Interviewer: The target is an ABM domain-containing protein from Alphaproteobacteria: MSKPIIETVTFKLNDNVTRADFVAAAKKMSPWVESREGFIHRRLSCGEDGTWIEHIHWANMDAAKAAAAEIGNAPGNANFLSAIN

The starting nanobody, numbered sequentially like the target, is: DVQLVESGGGLVQPGGSLRLSCAASGFTFSGYLLGWFRQAPGKEREFIGAISGNSFYIYYEVSEKGRFTISRDNSKNTLYLQMNSLRPEDTAVYYCAAWHISTGPPDPEYWGQGTLVTVSS

Folding the sequences together gives this model.
């Protein structure tokens, strides 16, 4: 029986990436992530120490795993993925 | 060979805490999730949470409201499950499991033998 899950991703940005550029990259990724089967909700936040946290709610673990398998194949995700250290 | 060995189960009173350990051997963590499942008597095995080898990805089943925390110690190849505010409904056999995050099958490829947790007064 599958139950909803929360995916938490914790990371820092590469030195040359501004907050504004990263937020724009995250917005560019939104159509892709929101179209994934099982997607429920996504929240991106940054603490004062520069640590970023992304929370994504998925309908089940299978949905999260399937999205992880394809995230690098979508061209609109490139700026987001390349910004993370 | 890949081996996952759980320990730390036992009898605990309601409201108590327990820390489970899973010793992993026979593979490198790169690309794998290590996680916890549980199976109460007469019920299907259910997902609790998982963590990637580099700890960048952490997954939790939503319903437990942060009572359970998953962590790992890279130097010991050990996965932990910290369980707080335990309830009788948490009584189950707890299993450690491993599977590839992006390329393997959706179900875990490797399972431990399980460790019994009983929450009762």
């Amino acid at each position: 029986m599958s139950k909803p899950i929360i995916e938490t991703v914790t990371f820092k940005l590469n030195d040359n990436v501004t907050r504004a550029d990263f937020v724009a990259a995250a917005k560019k990724m939104s159509p892709w992530v929101e179209s994934r089967e099982g997607f429920i909700h996504r929240r991106l936040s940054c603490g004062e120490d520069g640590t970023w946290i992304e929370h994504i709610h998925w309908a089940n673990m299978d949905a999260a795993k399937a999205a992880a398998a394809e995230i690098g194949n979508a061209p609109g995700n490139a700026n987001f993925l390349s910004a993370i250290n | 060979d890949v081996q996952l060995v759980e320990s730390g189960g036992g009898l605990v009173q309601p409201g108590g805490s327990l820390r489970l350990s899973c010793a992993a051997s026979g593979f490198t963590f790169s690309g794998y999730l290590l996680g916890w499942f549980r199976q109460a008597p007469g019920k299907e095995r259910e997902f609790i949470g998982a963590i990637s080898g580099n700890s960048f990805y952490i997954y939790y089943e939503v319903s437990e409201k942060g009572r359970f925390t998953i962590s790992r110690d890279n130097s010991k190849n050990t996965l932990y499950l910290q369980m707080n505010s335990l309830r009788p409904e948490d009584t189950a056999v707890y299993y450690c499991a491993a599977w590839h995050i992006s390329t393997g099958p959706p179900d875990p490829e490797y399972w431990g033998q399980g460790t019994l947790v009983t929450v009762s007064s």

Designer: All structures and binding effects here are computed predictions, not laboratory measurements.

Interviewer: What does L33V do in the binder's CDR1?

Designer: The starting design has no reliable placement on the target, so L33 has no assignable partners. The edit is predicted to be damaging. Placement stays uncertain, leaving no contacts to explain why.

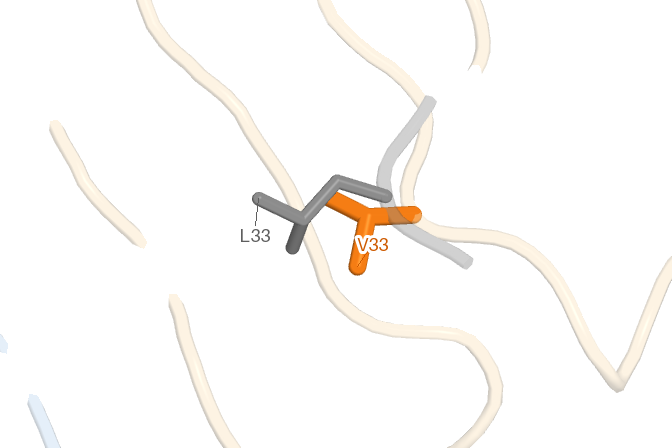
L33V is shown with the old binder overlaid on the new pose, the old side chain gray and the new orange; target residues, otherwise blue, are too distant to appear. These views use one predicted model apiece and draw its polar contacts as dashes; only those that persist from model to model count as bonds in the text.

Interviewer: And F56S, in CDR2?

Designer: F56's partners are equally unknown. The modelled interface deteriorates relative to the start, and the serine design also fails to settle.

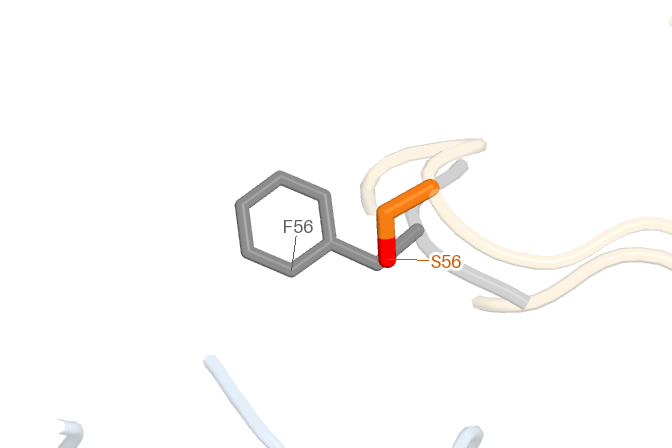
F56S is shown with the old binder overlaid on the new pose and no target residue nearby.

Interviewer: What about I101W, in CDR3?

Designer: I101 has no dependable contacts either. The edit is expected to reduce affinity, and the larger ring brings no defined binding mode.

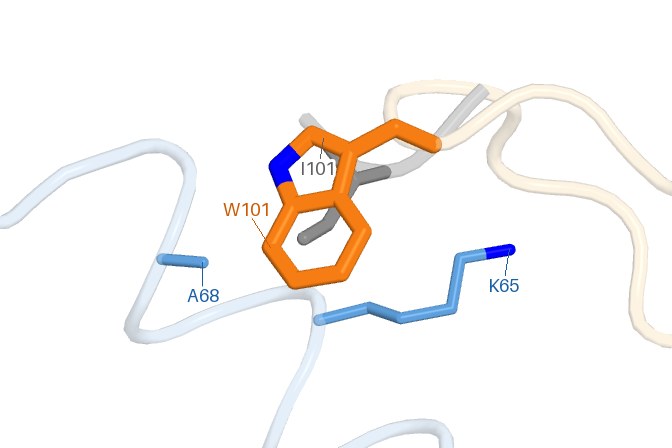
I101W is shown with target K65 and A68.

Interviewer: How does Y57W/S102A fare?

Designer: Neither old residue, in CDR2 and CDR3 respectively, can be placed against the target. The modelled interaction gets weaker and docking remains unresolved, so the start is still the incumbent.

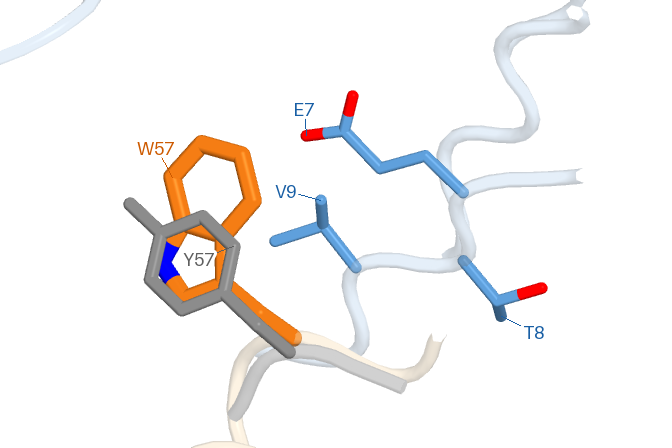
Y57W is shown with target E7, T8 and V9.

Interviewer: And Y59L, in CDR2?

Designer: What Y59 touches is unclear at this stage. Leucine is predicted to be damaging, again without a trustworthy structure to suggest a cause.

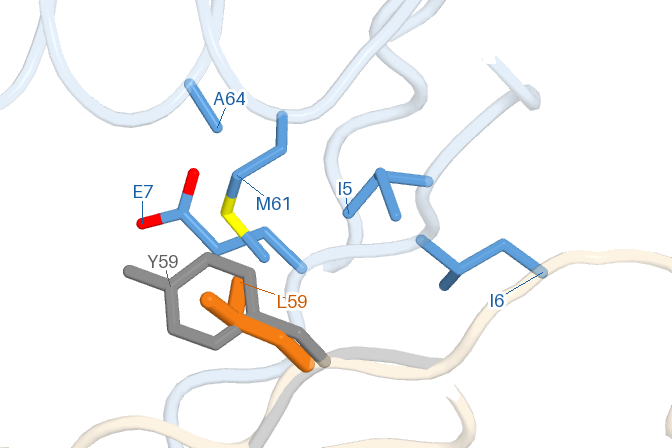
Y59L is shown with target I5, E7, M61 and A64.

Interviewer: What happens with P106G, in CDR3?

Designer: P106 has no assignable contacts. The modelled interface improves greatly, and this design becomes the incumbent. The binder now docks in a defined way, with the G106 backbone hydrogen bonding to target helix residues D62 and K65. Proline restricts the backbone and lacks an amide hydrogen, so glycine probably frees the loop to fit the helix.

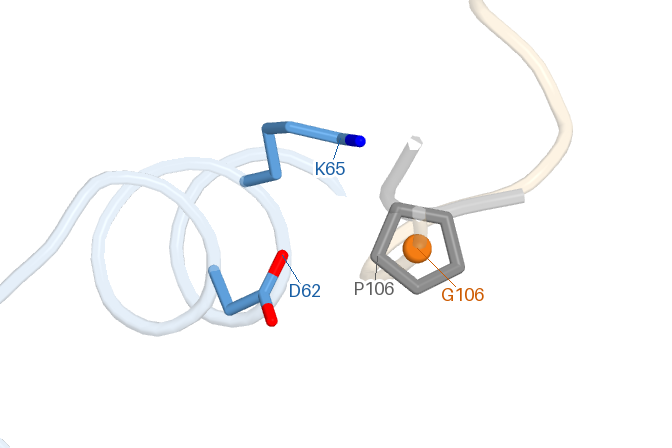
P106G is shown with target D62 and K65.

Interviewer: What does G106Y do at the same position?

Designer: It replaces the glycine bonded to target D62 and K65. The modelled interaction gets much weaker, and the defined placement is lost. This loop arrangement may need glycine's flexibility or small size.

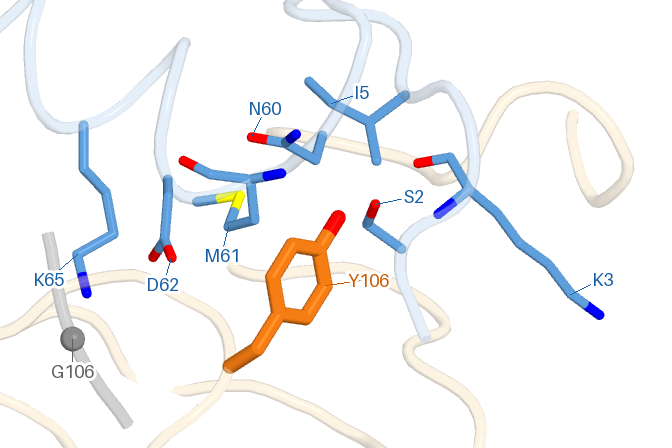
G106Y is overlaid on the earlier pose, near target K3, I5, M61, D62 and K65.

Interviewer: And I58Y, in CDR2?

Designer: I58 forms a backbone hydrogen bond with target strand residue T8. The edit is expected to reduce affinity. Tyrosine keeps that bond, but binder F56 trades its packing on target V9, F11 and I84 for a backbone bond to T10. Losing that hydrophobic contact may be the cost.

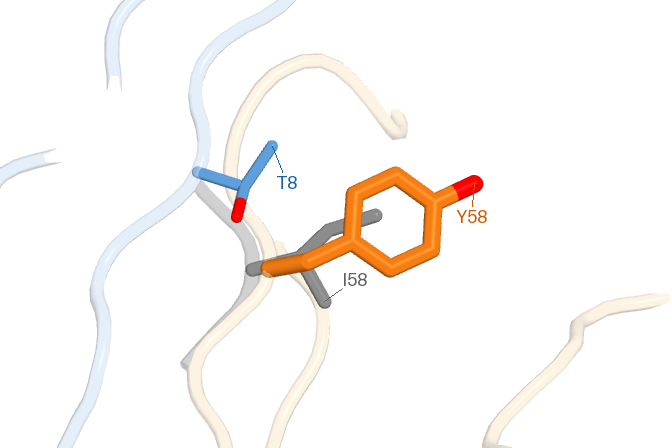
I58Y is shown with target T8.

Interviewer: What about L33K?

Designer: In the incumbent, L33 rests against target K65. The edit is predicted to be severely damaging, and the binder no longer docks reliably. Repulsion between the lysines is a plausible cause.

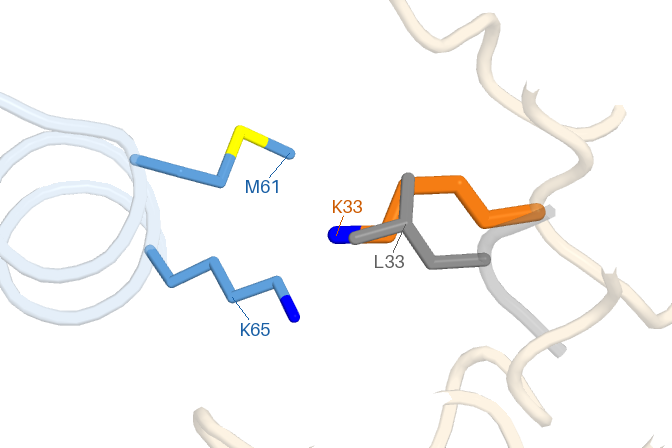
L33K is shown with target M61 and K65.

Interviewer: How does Y59Q/G106N fare?

Designer: Y59 lies against target E7, M61 and A64, while G106 bonds to D62 and K65. The modelled interface deteriorates sharply, leaving no credible placement. Losing either the aromatic packing or glycine's flexibility could be responsible.

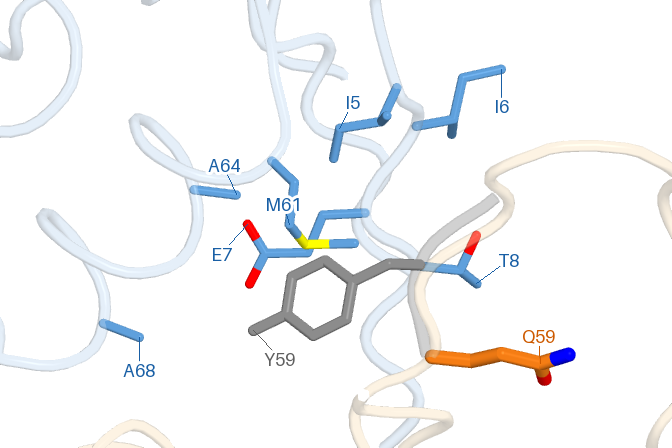
Y59Q is shown with target I5, E7, M61 and A64.

Interviewer: And F56A/P105H?

Designer: F56 covers target V9, F11 and I84, and P105 in CDR3 sits against D62 and A66. The modelled interaction gets weaker. A56 makes a backbone bond to target T10, while H105 only grazes K65. Both sites lose packing, so either may contribute.

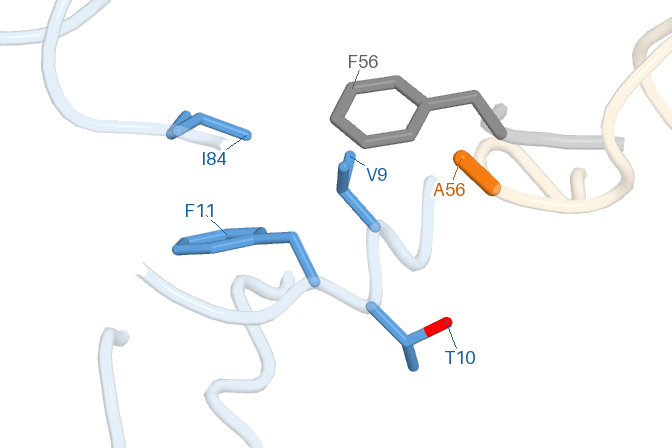
F56A is shown with target V9, T10, F11 and I84.

Interviewer: What comes of Y57R/S102F?

Designer: Y57 leans on target E7 and V9, and S102 has no lasting partner. The pair is expected to enhance affinity and joins P106G in the incumbent. R57 keeps the packing and adds a salt bridge to target E7, while F102 just brushes A68 and A69. Charge pairing is a plausible explanation, though this design cannot separate the edits.

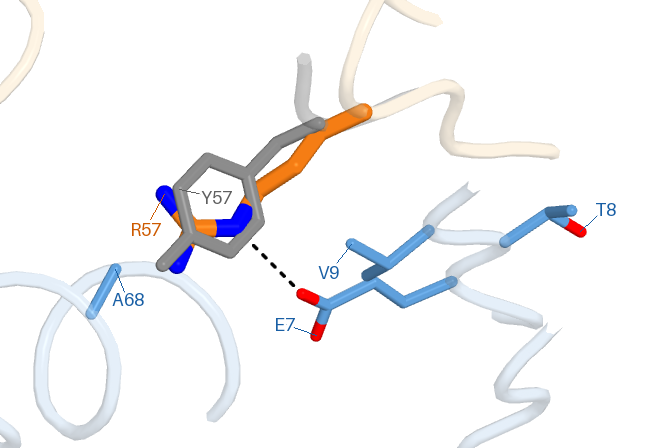
Y57R is shown with target E7, T8, V9 and A68.

Interviewer: What about I58T/W99E?

Designer: I58 pairs with the backbone of target T8, and W99 in CDR3 contacts K65. The modelled interface improves, so both edits enter the incumbent. T58 keeps the backbone bond, and E99 adds a salt bridge to target K65 while still lying against it. That may outweigh the loss of binder G104's backbone bond to the same lysine, but neither edit is isolated.

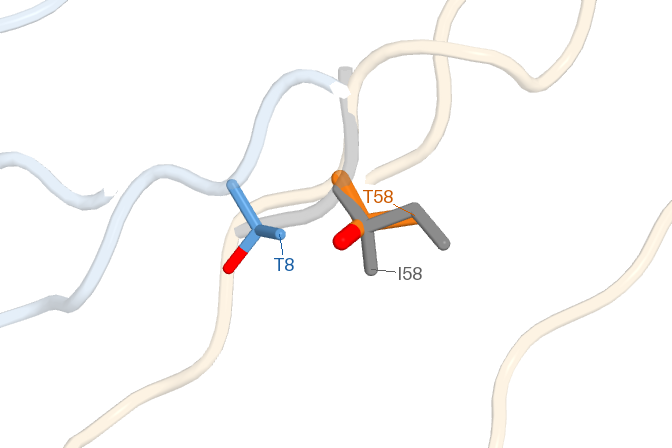
I58T is shown with target T8.

Interviewer: And T58I/F102S, which restores two starting residues?

Designer: T58 bonds to target T8, and F102 skims A68 and A69. The pair is predicted to be tolerated, with no clear change, so the incumbent stays. I58 keeps the bond and S102 has no steady partner. Binder L33 and F56 gain packing, while R57 loses its packing and F56 its bond to target T10. These shifts may cancel out.

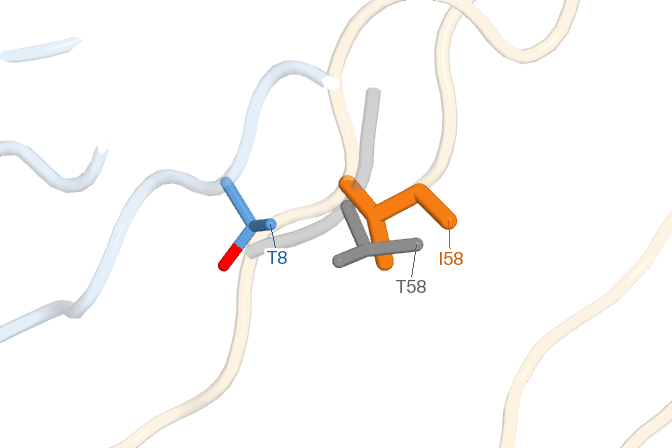
T58I is shown with target T8.

Interviewer: How does E99Y/F102Y fare?

Designer: E99 holds the salt bridge to target K65, and F102 lightly meets the helix. The modelled interaction is about as strong as before, and the incumbent remains. Y99 lies against target K65 without the bridge, and Y102 finds no stable contact. Binder G104 regains its bond to K65, and framework E44 touches target M1. These contacts may compensate, so the bridge seems replaceable.

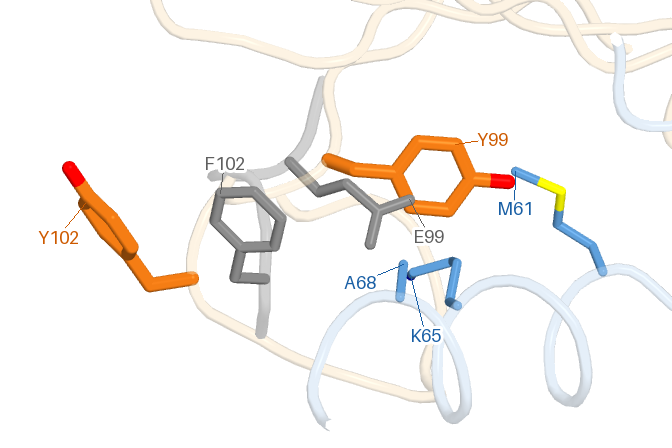
E99Y/F102Y is shown with target M61, K65 and A68.

Interviewer: What happens with A50R/R57I, both in CDR2?

Designer: A50 is in marginal contact with target M61, while R57 lies along E7 and V9 and pairs with E7's charge. The edits are expected to reduce affinity greatly, and docking becomes uncertain. Isoleucine cannot form the salt bridge, and a long arginine may crowd target M61; either could matter.

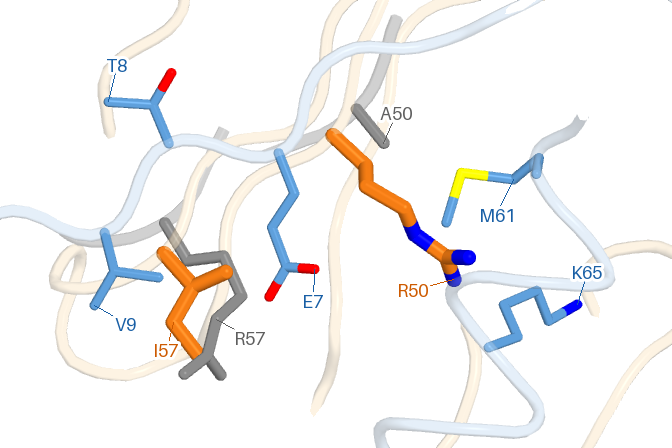
A50R/R57I is shown with target E7, V9, M61 and K65.

Interviewer: And Y59R/G106Y?

Designer: Y59 spans target I5, E7, M61 and A64, and G106 bonds to D62 and K65. The modelled interface deteriorates, and the binder shifts. R59 pairs with the backbone of target T8, while Y106 rests on M61 and K65 and keeps a backbone bond to D62. Binder T58 and Y60 gain strand packing, but R57's salt bridge and F56's backbone bond disappear. Tyrosine can apparently fit at 106 in this rearranged, less favorable interface.

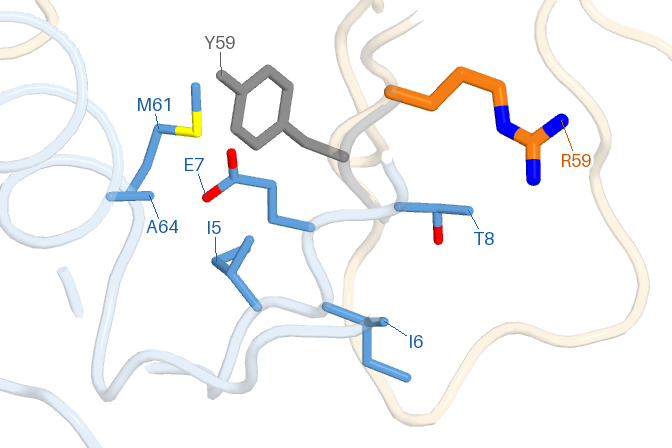
Y59R is shown with target I5, E7, T8, M61 and A64.

Interviewer: What about Y59N/G106W?

Designer: Again, Y59 spans the target's strand and helix, and G106 bonds to that helix. The modelled interaction gets far weaker, with no dependable placement. Asparagine probably covers too little surface, and tryptophan may be too bulky, but their effects cannot be separated.

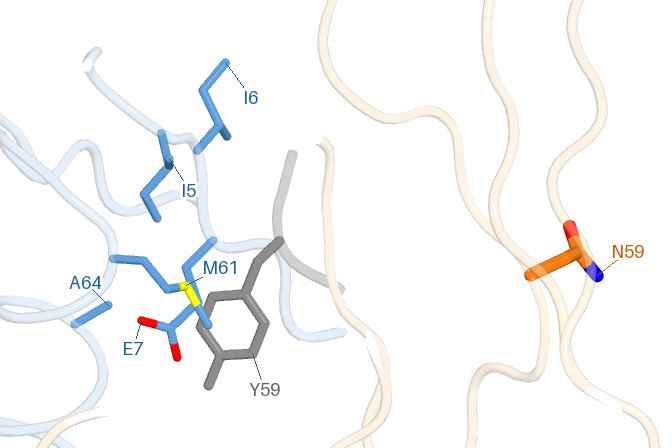
Y59N is overlaid on the earlier pose, near target I5, E7, M61 and A64.

Interviewer: And R57Y/P105K?

Designer: R57 contacts target V9 and forms the bridge to E7, while P105 sits against D62 and A66. The pair is predicted to be highly damaging. Y57 keeps the packing without the bridge, and K105 scarcely reaches target D62 and K65. Lost charge pairing and a looser fit to the helix may both contribute.

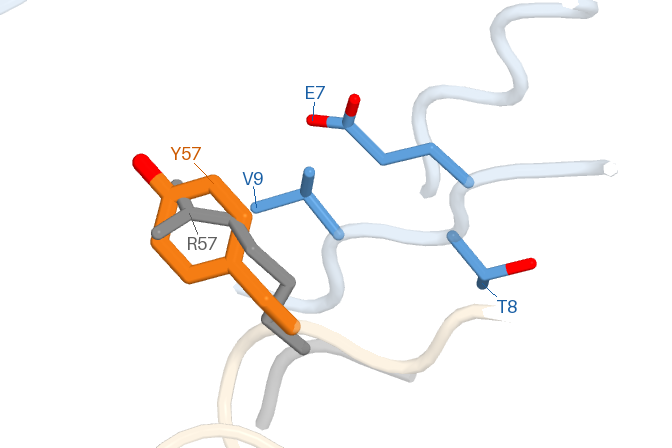
R57Y is shown with target E7, T8 and V9.

Interviewer: Which design is best overall?

Designer: The incumbent carrying Y57R/I58T/W99E/S102F/P106G, whose confidently modelled interface is greatly improved over the start: DVQLVESGGGLVQPGGSLRLSCAASGFTFSGYLLGWFRQAPGKEREFIGAISGNSFRTYYEVSEKGRFTISRDNSKNTLYLQMNSLRPEDTAVYYCAAEHIFTGPGDPEYWGQGTLVTVSS

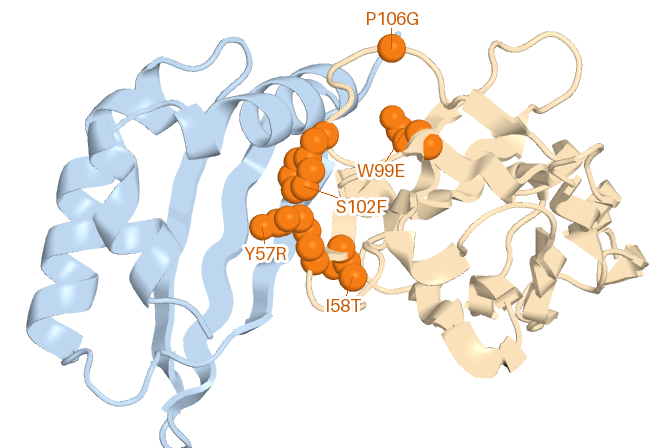
The final complex shows the target in pale blue and the binder in pale orange, with side chains changed from the start as orange spheres.

Interviewer: What does this target want from a binder?

Designer: The predictions favor backbone pairing along the target's strand and adjoining loop, with binder F56, T58, Y60 and V62 meeting T10, T8, I6 and P4 respectively. Position 58 accepts threonine or isoleucine better than tyrosine. Aromatic Y59 and framework F47 cover target I5 and M61, linking strand and helix, and every design replacing Y59 fares worse.

They also favor complementary charges: binder R57 with target E7, framework E46 with target K3, and binder E99 with target K65, although tyrosine appears workable at 99. Against the helix, they prefer proline at 105 for packing and glycine at 106 for backbone bonding, the clearest single gain, while 102 seems permissive. They argue against larger residues at 106, lysine at 33 and, less certainly because those edits come in pairs, arginine at 50 or replacing P105.